# Fitting a minibinder to a sensor kinase

The surface this binder covers is mostly helical. Small and nonpolar side chains form a patch bordered by charged residues, and a largely nonpolar loop lies alongside. It belongs to a putative two-component system sensor kinase from Pseudonocardiaceae, and the sequence shown may be a single domain of that protein.

Target sequence: MTGIARWLSAWDEWLPRLLRAPARGAAEHRRGLEQALHDDVAIGMAALTLKLDLIATSTVDPATGAEIDATRVALCRIIDDLRKVGTSIYPPVLVSAGLKPALGSVAESLDLRLRLDLPARDLGEDAKSRTGLLVADHLHTLCPGTFVTVRVRGRRFVRVRITAERPGEPGRHTHRAVLRCE

Starting minibinder, 73 residues: LPGFSREQERKIRRARRLLAERGVFGFHLFAEELVDILKMVKEGRSVEEIAEETLRRLDRRMRRSGRKRPYRR

Modelled complex:
Amino acid sequence: MTGIARWLSAWDEWLPRLLRAPARGAAEHRRGLEQALHDDVAIGMAALTLKLDLIATSTVDPATGAEIDATRVALCRIIDDLRKVGTSIYPPVLVSAGLKPALGSVAESLDLRLRLDLPARDLGEDAKSRTGLLVADHLHTLCPGTFVTVRVRGRRFVRVRITAERPGEPGRHTHRAVLRCE
Amino acid sequence: LPGFSREQERKIRRARRLLAERGVFGFHLFAEELVDILKMVKEGRSVEEIAEETLRRLDRRMRRSGRKRPYRR
């Protein structure tokens, strides 16, 4: 076990670090899952929360009322946690504001120091979505405090380079991807 | 949806769509906003009233936190 683990670790350091972006259909599916999470699941749980509020108004026993209130509070926390899970499935700022604000928001939430070097012209929707997911997924693998530079170039063949540097540690880790976009 | 009619469910969906047209998506809505939307549907508020009230409450929350909407930094 240990020898195999060391071998795999050394091998990873010598090979090009290539990332794979989701295909268009996979990116669209993830967007749909995030929407369903909010449209179906979160709303259903909010309806249960409201039902607990109504039950509490008809309860005269203070101990029972306190338990109902504690349950309602816990359910609200679960709804808010569900919202965070949804942002990990598909960064919704990507839809509402675009690649730069979306990756900035992801980096902030992960306590990363992000520098973006994006082309002056906007990417097409396919390139934006798939690049956004590719980069966001990789950022989720990094330790808090990591300094990250993301460079994106091209239009039909989008080239992505992600360079990560942990504070106080020598060395830089670079990952690359190429996406064929329409 | 527990405690809601099909008509009320359609109203919820339309209110959410109107909010999305105004730039407010699901991730902007915390438990409080979701529960408030449902309460307003039970009260018989119109889709437009629900959307406007939700926007007003969300704007107030953002101002208390000192933050702009995440996508407009």

All structures and binding outcomes here are computational estimates, and none has been measured.

At the start, the binder's second helix lays Ala31, Leu34, Val35, Leu38 and Lys39 against the target's helices. The binder loop before it reaches target Arg83, Pro92 and Ser96, while the binder's N-terminus rests near target Ala47. Binder Arg16, in the first helix, forms a salt bridge with target Asp39. Each variant is made from the running best and compared with it, and all changes are in the binder.

## Variant 1: V35W

With V35W, predicted binding weakens. Val35, in the second helix, sits against target Ala46 and Thr49, but with tryptophan there the binder cannot be placed reliably. The large indole ring probably needs more room than these closely spaced helices allow. The starting design remains the running best.

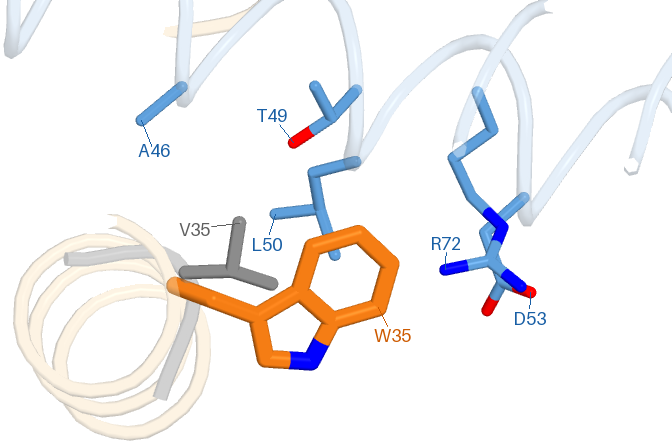
V35W near target Ala46, Thr49 and Leu50, with the old side chain in gray, the new one in orange and target residues in blue. Throughout, dashed lines are the polar contacts of just the one model drawn; some don't hold up in repeat predictions, and the text doesn't count them.

## Variant 2: A31I

Taken on its own, A31I appears to disfavor binding in the model. Ala31 nestles against target Cys76 and Ile79 while its backbone hydrogen-bonds to target Asp80. The isoleucine variant has no dependable binding position, perhaps because a branched side chain prevents so close an approach. Ala31 stays.

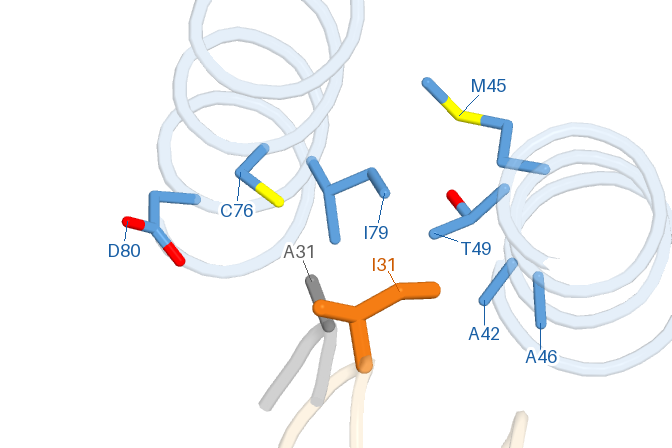
A31I with target Cys76, Ile79 and Asp80.

## Variant 3: L29F/F30W/A31G

L29F/F30W/A31G is predicted to make the design bind the target worse. Beforehand, loop residue Leu29 only brushes target Arg83, Phe30 lies against target Asp80 and Arg83, and Ala31 meets target Cys76 and Ile79. Afterward, the arrangement of the complex is uncertain. Larger rings may crowd the loop, or glycine may loosen the helix, but these effects cannot be separated. None of the changes is kept.

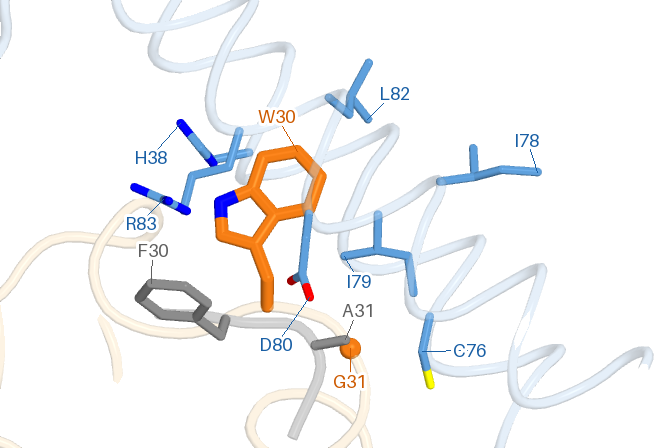
F30W and A31G, laid onto the earlier design's pose, near target Cys76, Asp80 and Arg83.

## Variant 4: L38Y

With L38Y, computed binding weakens sharply. Leu38, in the second helix, covers target Ala46 and Ala47, a good chemical match for an aliphatic side chain. Tyrosine yields no trustworthy complex, and its long ring and polar hydroxyl plausibly fit this patch poorly. Leucine is retained.

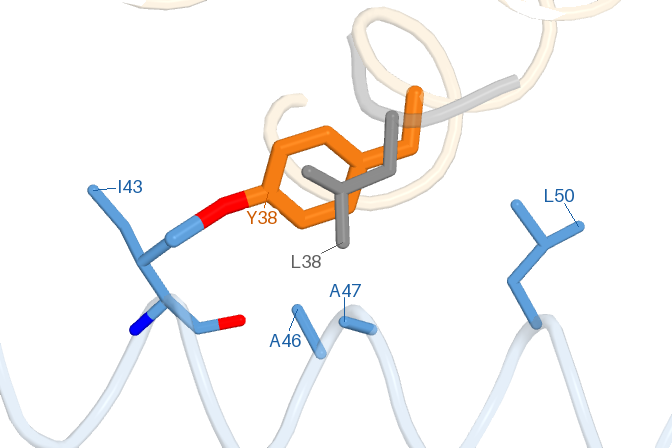
L38Y beside target Ile43, Ala46, Ala47 and Leu50.

## Variant 5: F27G

By itself, F27G appears to favor binding in the prediction. Loop residue Phe27 leans on target Pro92 and makes a backbone hydrogen bond to target Arg83. Glycine keeps that bond and gives up the ring contact. Binder His28 now meets target Pro92 and hydrogen-bonds to target Ser96, as does the backbone of binder Pro70. Removing the ring may let neighboring residues settle more favorably. This variant becomes the running best.

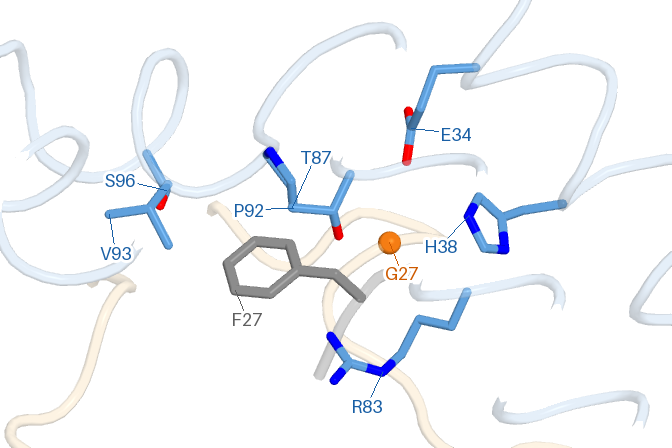
F27G among target His38, Arg83, Pro92 and Ser96.

## Variant 6: L29R

L29R is expected to make the design bind far worse. Leu29 has only glancing contact with target Arg83, yet replacing it leaves the binder without a reliable placement. Repulsion between two arginines is a possible reason, although no modelled contact demonstrates it. Leu29 stays.

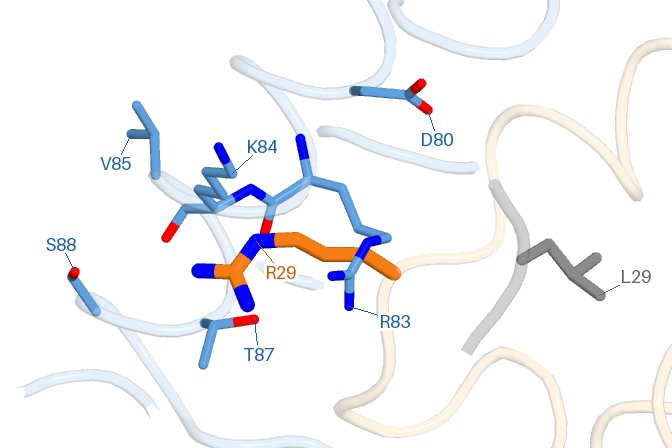
L29R, laid onto the earlier design's pose, near target Asp80, Arg83 and Lys84.

## Variant 7: F30S

With F30S, predicted binding holds steady. Phe30 rests against target Arg83, whereas serine just grazes target Asp80 and Arg83. Binder Gly27 loses its hydrogen bond, and target Ile43 exchanges contacts with binder Leu34 and Leu38 for one with binder Arg16. The ring at position 30 therefore seems dispensable, but removing it gains nothing, and the running best is unchanged.

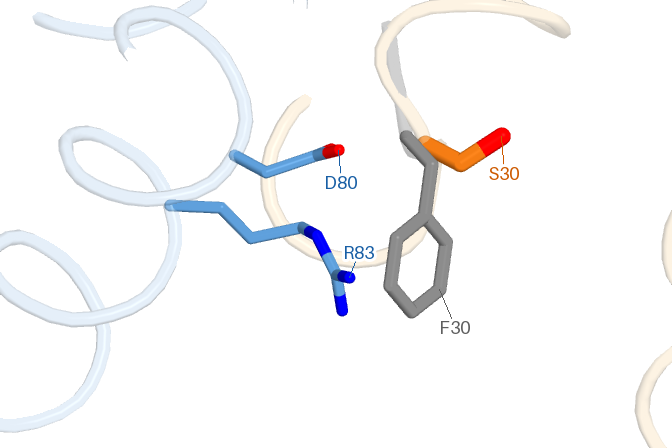
F30S next to target Asp80 and Arg83.

## Variant 8: F30L/L34F/L38P

Taken together, F30L/L34F/L38P appears to disfavor binding strongly in the model. In the running best, Phe30 contacts target Arg83, Leu34 contacts target Ala42 and Ile43, and Leu38 spans target Ile43, Ala46 and Ala47. The variant cannot be positioned with confidence. Proline is a natural suspect because it interrupts a helix's backbone hydrogen bonds, but it is not tested alone. The set is dropped.

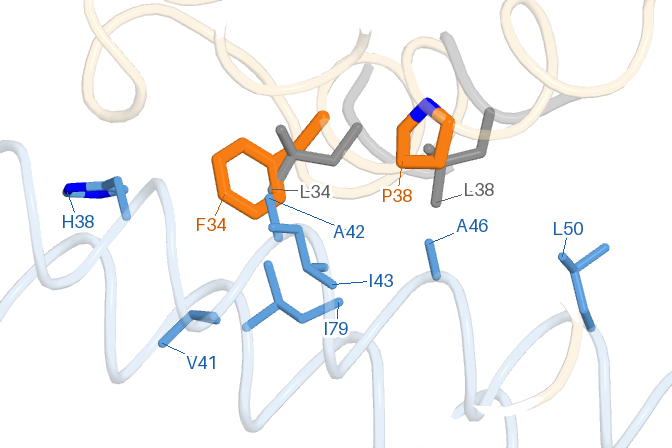
L34F and L38P facing target Ala42, Ile43 and Ala46.

## Variant 9: A31K

A31K makes the design a much worse binder, according to the prediction. Alanine's close fit against target Cys76, Ile79 and Asp80 gives way to an ill-defined complex. Lysine could in principle pair with the aspartate, but as with isoleucine, space seems to be the limit. Ala31 is kept.

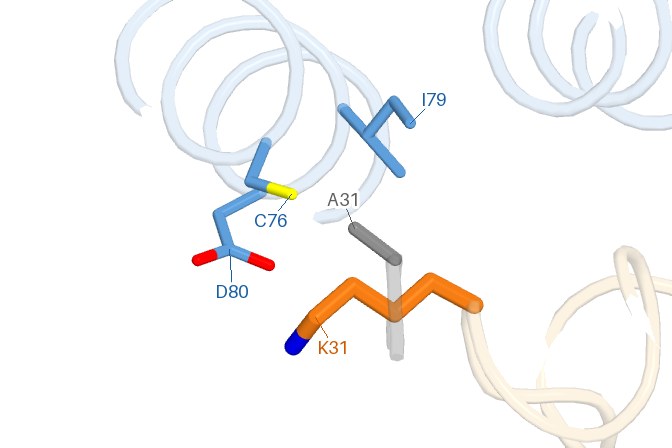
A31K beside target Cys76, Ile79 and Asp80.

## Variant 10: G23N

With G23N, modelled binding weakens. Loop residue Gly23 lightly touches target Ser96, while asparagine finds no lasting partner and the binder shifts. Binder Arg16 gains contacts with target His38 and Ile43, and binder His28 hydrogen-bonds to target Arg83. However, binder Pro2 leaves target Leu48, and binder Phe4 leaves target Ala47 and Leu50. Glycine may permit a loop shape that keeps these other contacts seated, and it is retained.

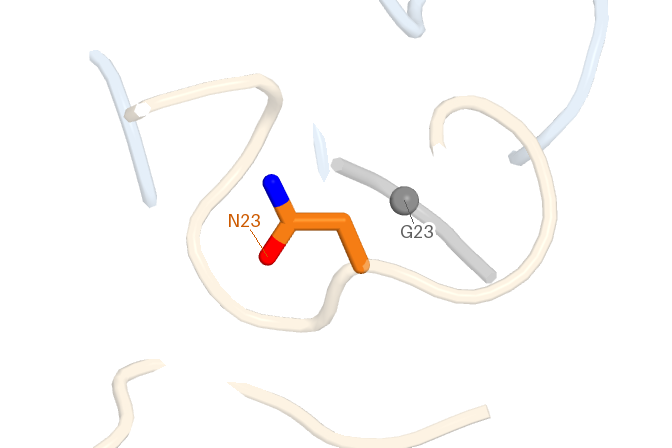
G23N with the old binder laid onto the new pose and no target residue close enough to draw.

## Variant 11: P70W

On its own, P70W appears to favor binding in the calculation. Pro70, in the C-terminal loop, makes a backbone hydrogen bond to target Ser96. Tryptophan merely skims target Ser96 and Ala97, and the bond from binder Gly27 to target Arg83 also disappears. These contacts do not explain the gain. P70W joins F27G in the running best.

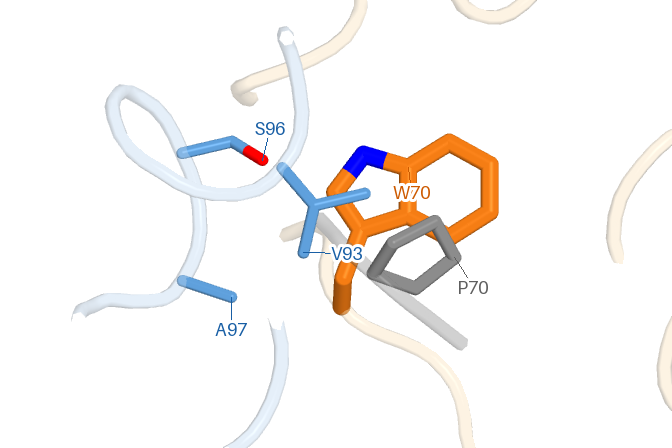
P70W near target Val93, Ser96 and Ala97.

## Variant 12: G27Y

G27Y is predicted to make the design bind far worse. Gly27 sits at the edge of contact with target Glu34, His38, Arg83 and Pro92. Tyrosine presses against all of these except the arginine, but binder His28 loses its contact with target Pro92. As with the original phenylalanine, a ring here may compromise the fit of the surrounding loop. Gly27 stays.

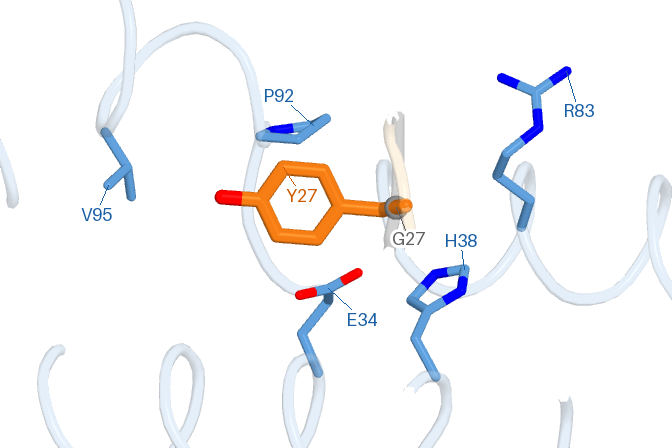
G27Y among target Glu34, His38, Arg83 and Pro92.

## Variant 13: G26L

With G26L, predicted binding improves. Gly26 scarcely reaches target His38, whereas leucine extends from the loop to lie against target His38 and Ile43. Covering the nonpolar isoleucine probably helps outweigh the lost contact between binder Phe4 and target Leu50. G26L is carried forward.

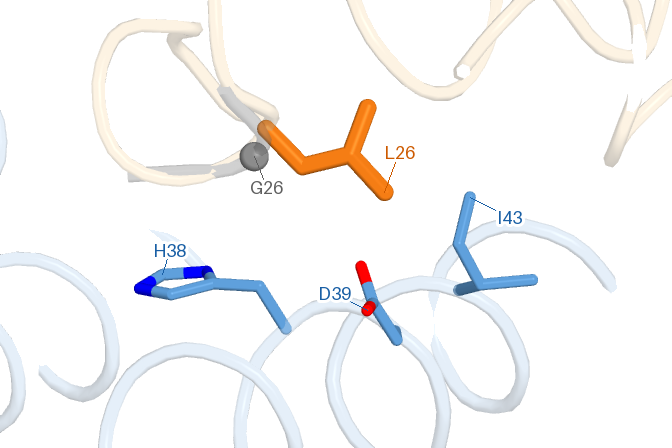
G26L with target His38, Asp39 and Ile43.

## Variant 14: F25P/H28F/F30Y

As a group, F25P/H28F/F30Y appears to favor binding in the model. Phe25 contacts target Val95 and Ser96, while the new proline sits against target Pro92 and Val93. Replacing His28 trades its contact with target Pro92 and its hydrogen bond to target Ser96 for a phenyl ring on target Val93. Tyr30 stays against target Arg83, as Phe30 does.

Elsewhere, binder Gly23 gains a backbone hydrogen bond to target Ser96, and binder Trp70 also reaches target Val93. A nonpolar cluster around that valine is a plausible source of the gain, though no single change can be credited. All three enter the running best.

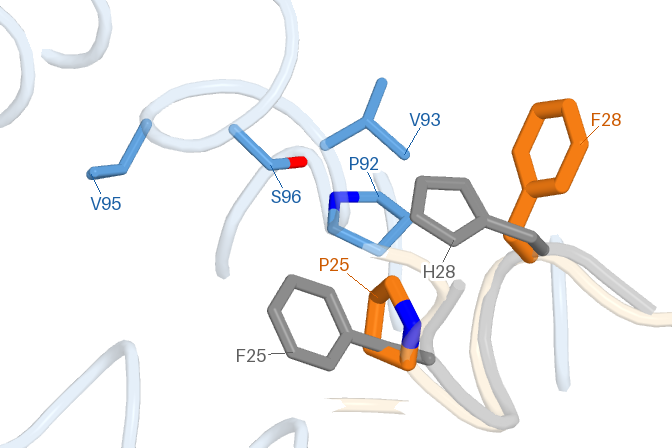
H28F and F25P around target Pro92, Val93, Val95 and Ser96.

## Variant 15: G27F

G27F is computed to make the design bind much worse. In place of glycine's faint contacts, phenylalanine meets target Glu34, His38, Leu82, Arg83 and Gly86, and its backbone hydrogen-bonds to that histidine. Binder Phe28 gains target Pro92 as binder Pro25 loses it, and binder Trp70 trades target Ser96 for Pro101. Added contacts need not mean a better fit, since accommodating the ring may strain the loop. The change is dropped.

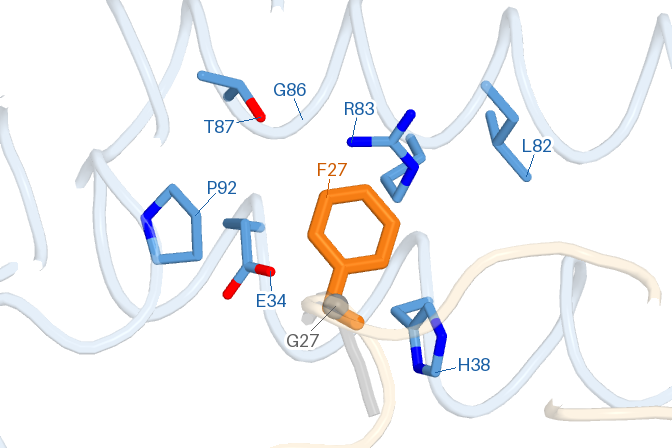
G27F surrounded by target Glu34, His38, Leu82, Arg83 and Gly86.

## Variant 16: L1F

With L1F, expected binding is about the same. At the N-terminus, Leu1 lies on target Ile43 and Ala47, while phenylalanine lies on target Ile43 and Gly44. Binder Pro2 also loses its contact with target Ala47. One nonpolar arrangement seems to substitute for another, and the running best keeps Leu1.

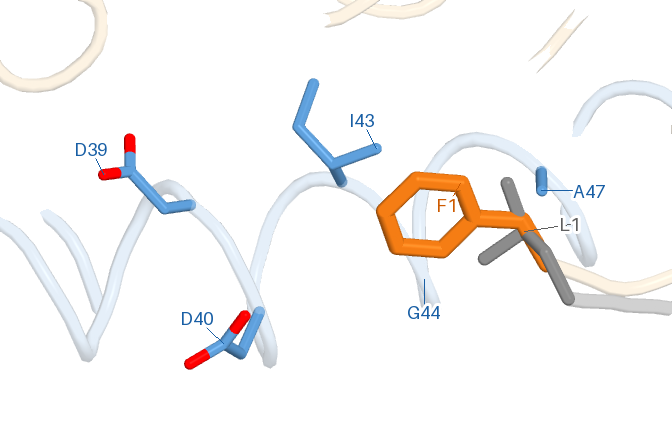
L1F near target Ile43, Gly44 and Ala47.

## Variant 17: G27S

Taken alone, G27S appears to disfavor binding in the prediction. Where glycine hardly engages the target, serine hydrogen-bonds to target Glu34 and rests against target His38, while binder Trp70 loses contact with target Ser96. Even this small side chain carries a cost, which suggests that glycine's backbone freedom matters as well as its size. Gly27 remains.

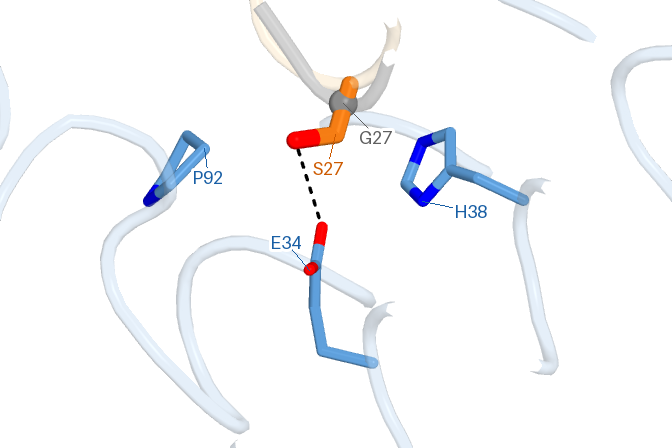
G27S beside target Glu34, His38 and Pro92.

## Variant 18: L26K/L29Y/E32L

L26K/L29Y/E32L is predicted to make the design bind far worse. Lys26 gives up leucine's contact with target Ile43 to meet target His38 and form a salt bridge with target Asp39, against which binder Arg16 no longer rests. Tyr29, like leucine, only grazes target Arg83. In the second helix, Glu32's salt bridge to target Arg72 is lost, and Leu32 finds no consistent partner.

Binder Gly27 and Phe28 gain backbone hydrogen bonds to target Arg83, and binder Leu34 gains target Ala42, evidently without compensating. The lost nonpolar contact and the lost salt bridge may both matter, but neither is isolated. None of these changes is kept.

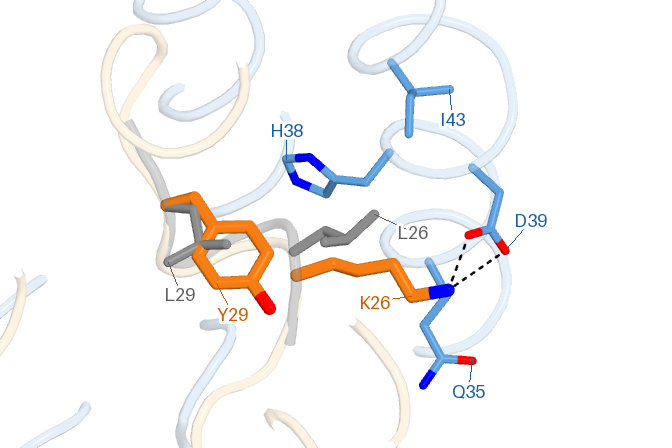
L26K and L29Y, with target His38, Asp39 and Ile43.

## The final design

The best design overall is variant 14, which carries F25P/G26L/F27G/H28F/F30Y/P70W. It is predicted to bind far better than the starting design, and its interface is modelled with confidence.

Final sequence: LPGFSREQERKIRRARRLLAERGVPLGFLYAEELVDILKMVKEGRSVEEIAEETLRRLDRRMRRSGRKRWYRR

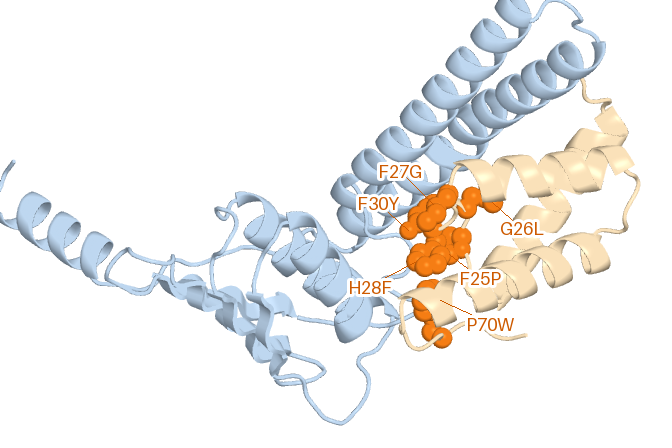
The whole final complex, with the target in pale blue, the binder in pale orange and side chains that differ from the start as orange spheres.

## What this target wants from a binder

Against the target's helices, the predictions favor compact aliphatic side chains: binder Ala31 at target Cys76 and Ile79, and binder Val35 and Leu38 around target Ala46. Binder Leu26 and the nonpolar N-terminus extend this cover over target Ile43 and Ala47, with leucine or phenylalanine acceptable at position 1. The best model also pairs binder Arg16, Glu32 and Arg67 with target Asp39, Arg72 and Glu108, respectively, though none of these salt bridges is tested alone.

At the target's loop, the favored design gathers nonpolar Pro25, Phe28 and Trp70 around target Val93. Glycine is preferred at binder position 23, whose backbone bonds to target Ser96, and at position 27, where it outperforms every alternative tried. Binder position 30 seems more tolerant.

The predictions argue against side chains at binder position 27, especially aromatic ones, and against asparagine at 23, arginine at 29, larger residues at 31, and bulky rings at 35 or 38.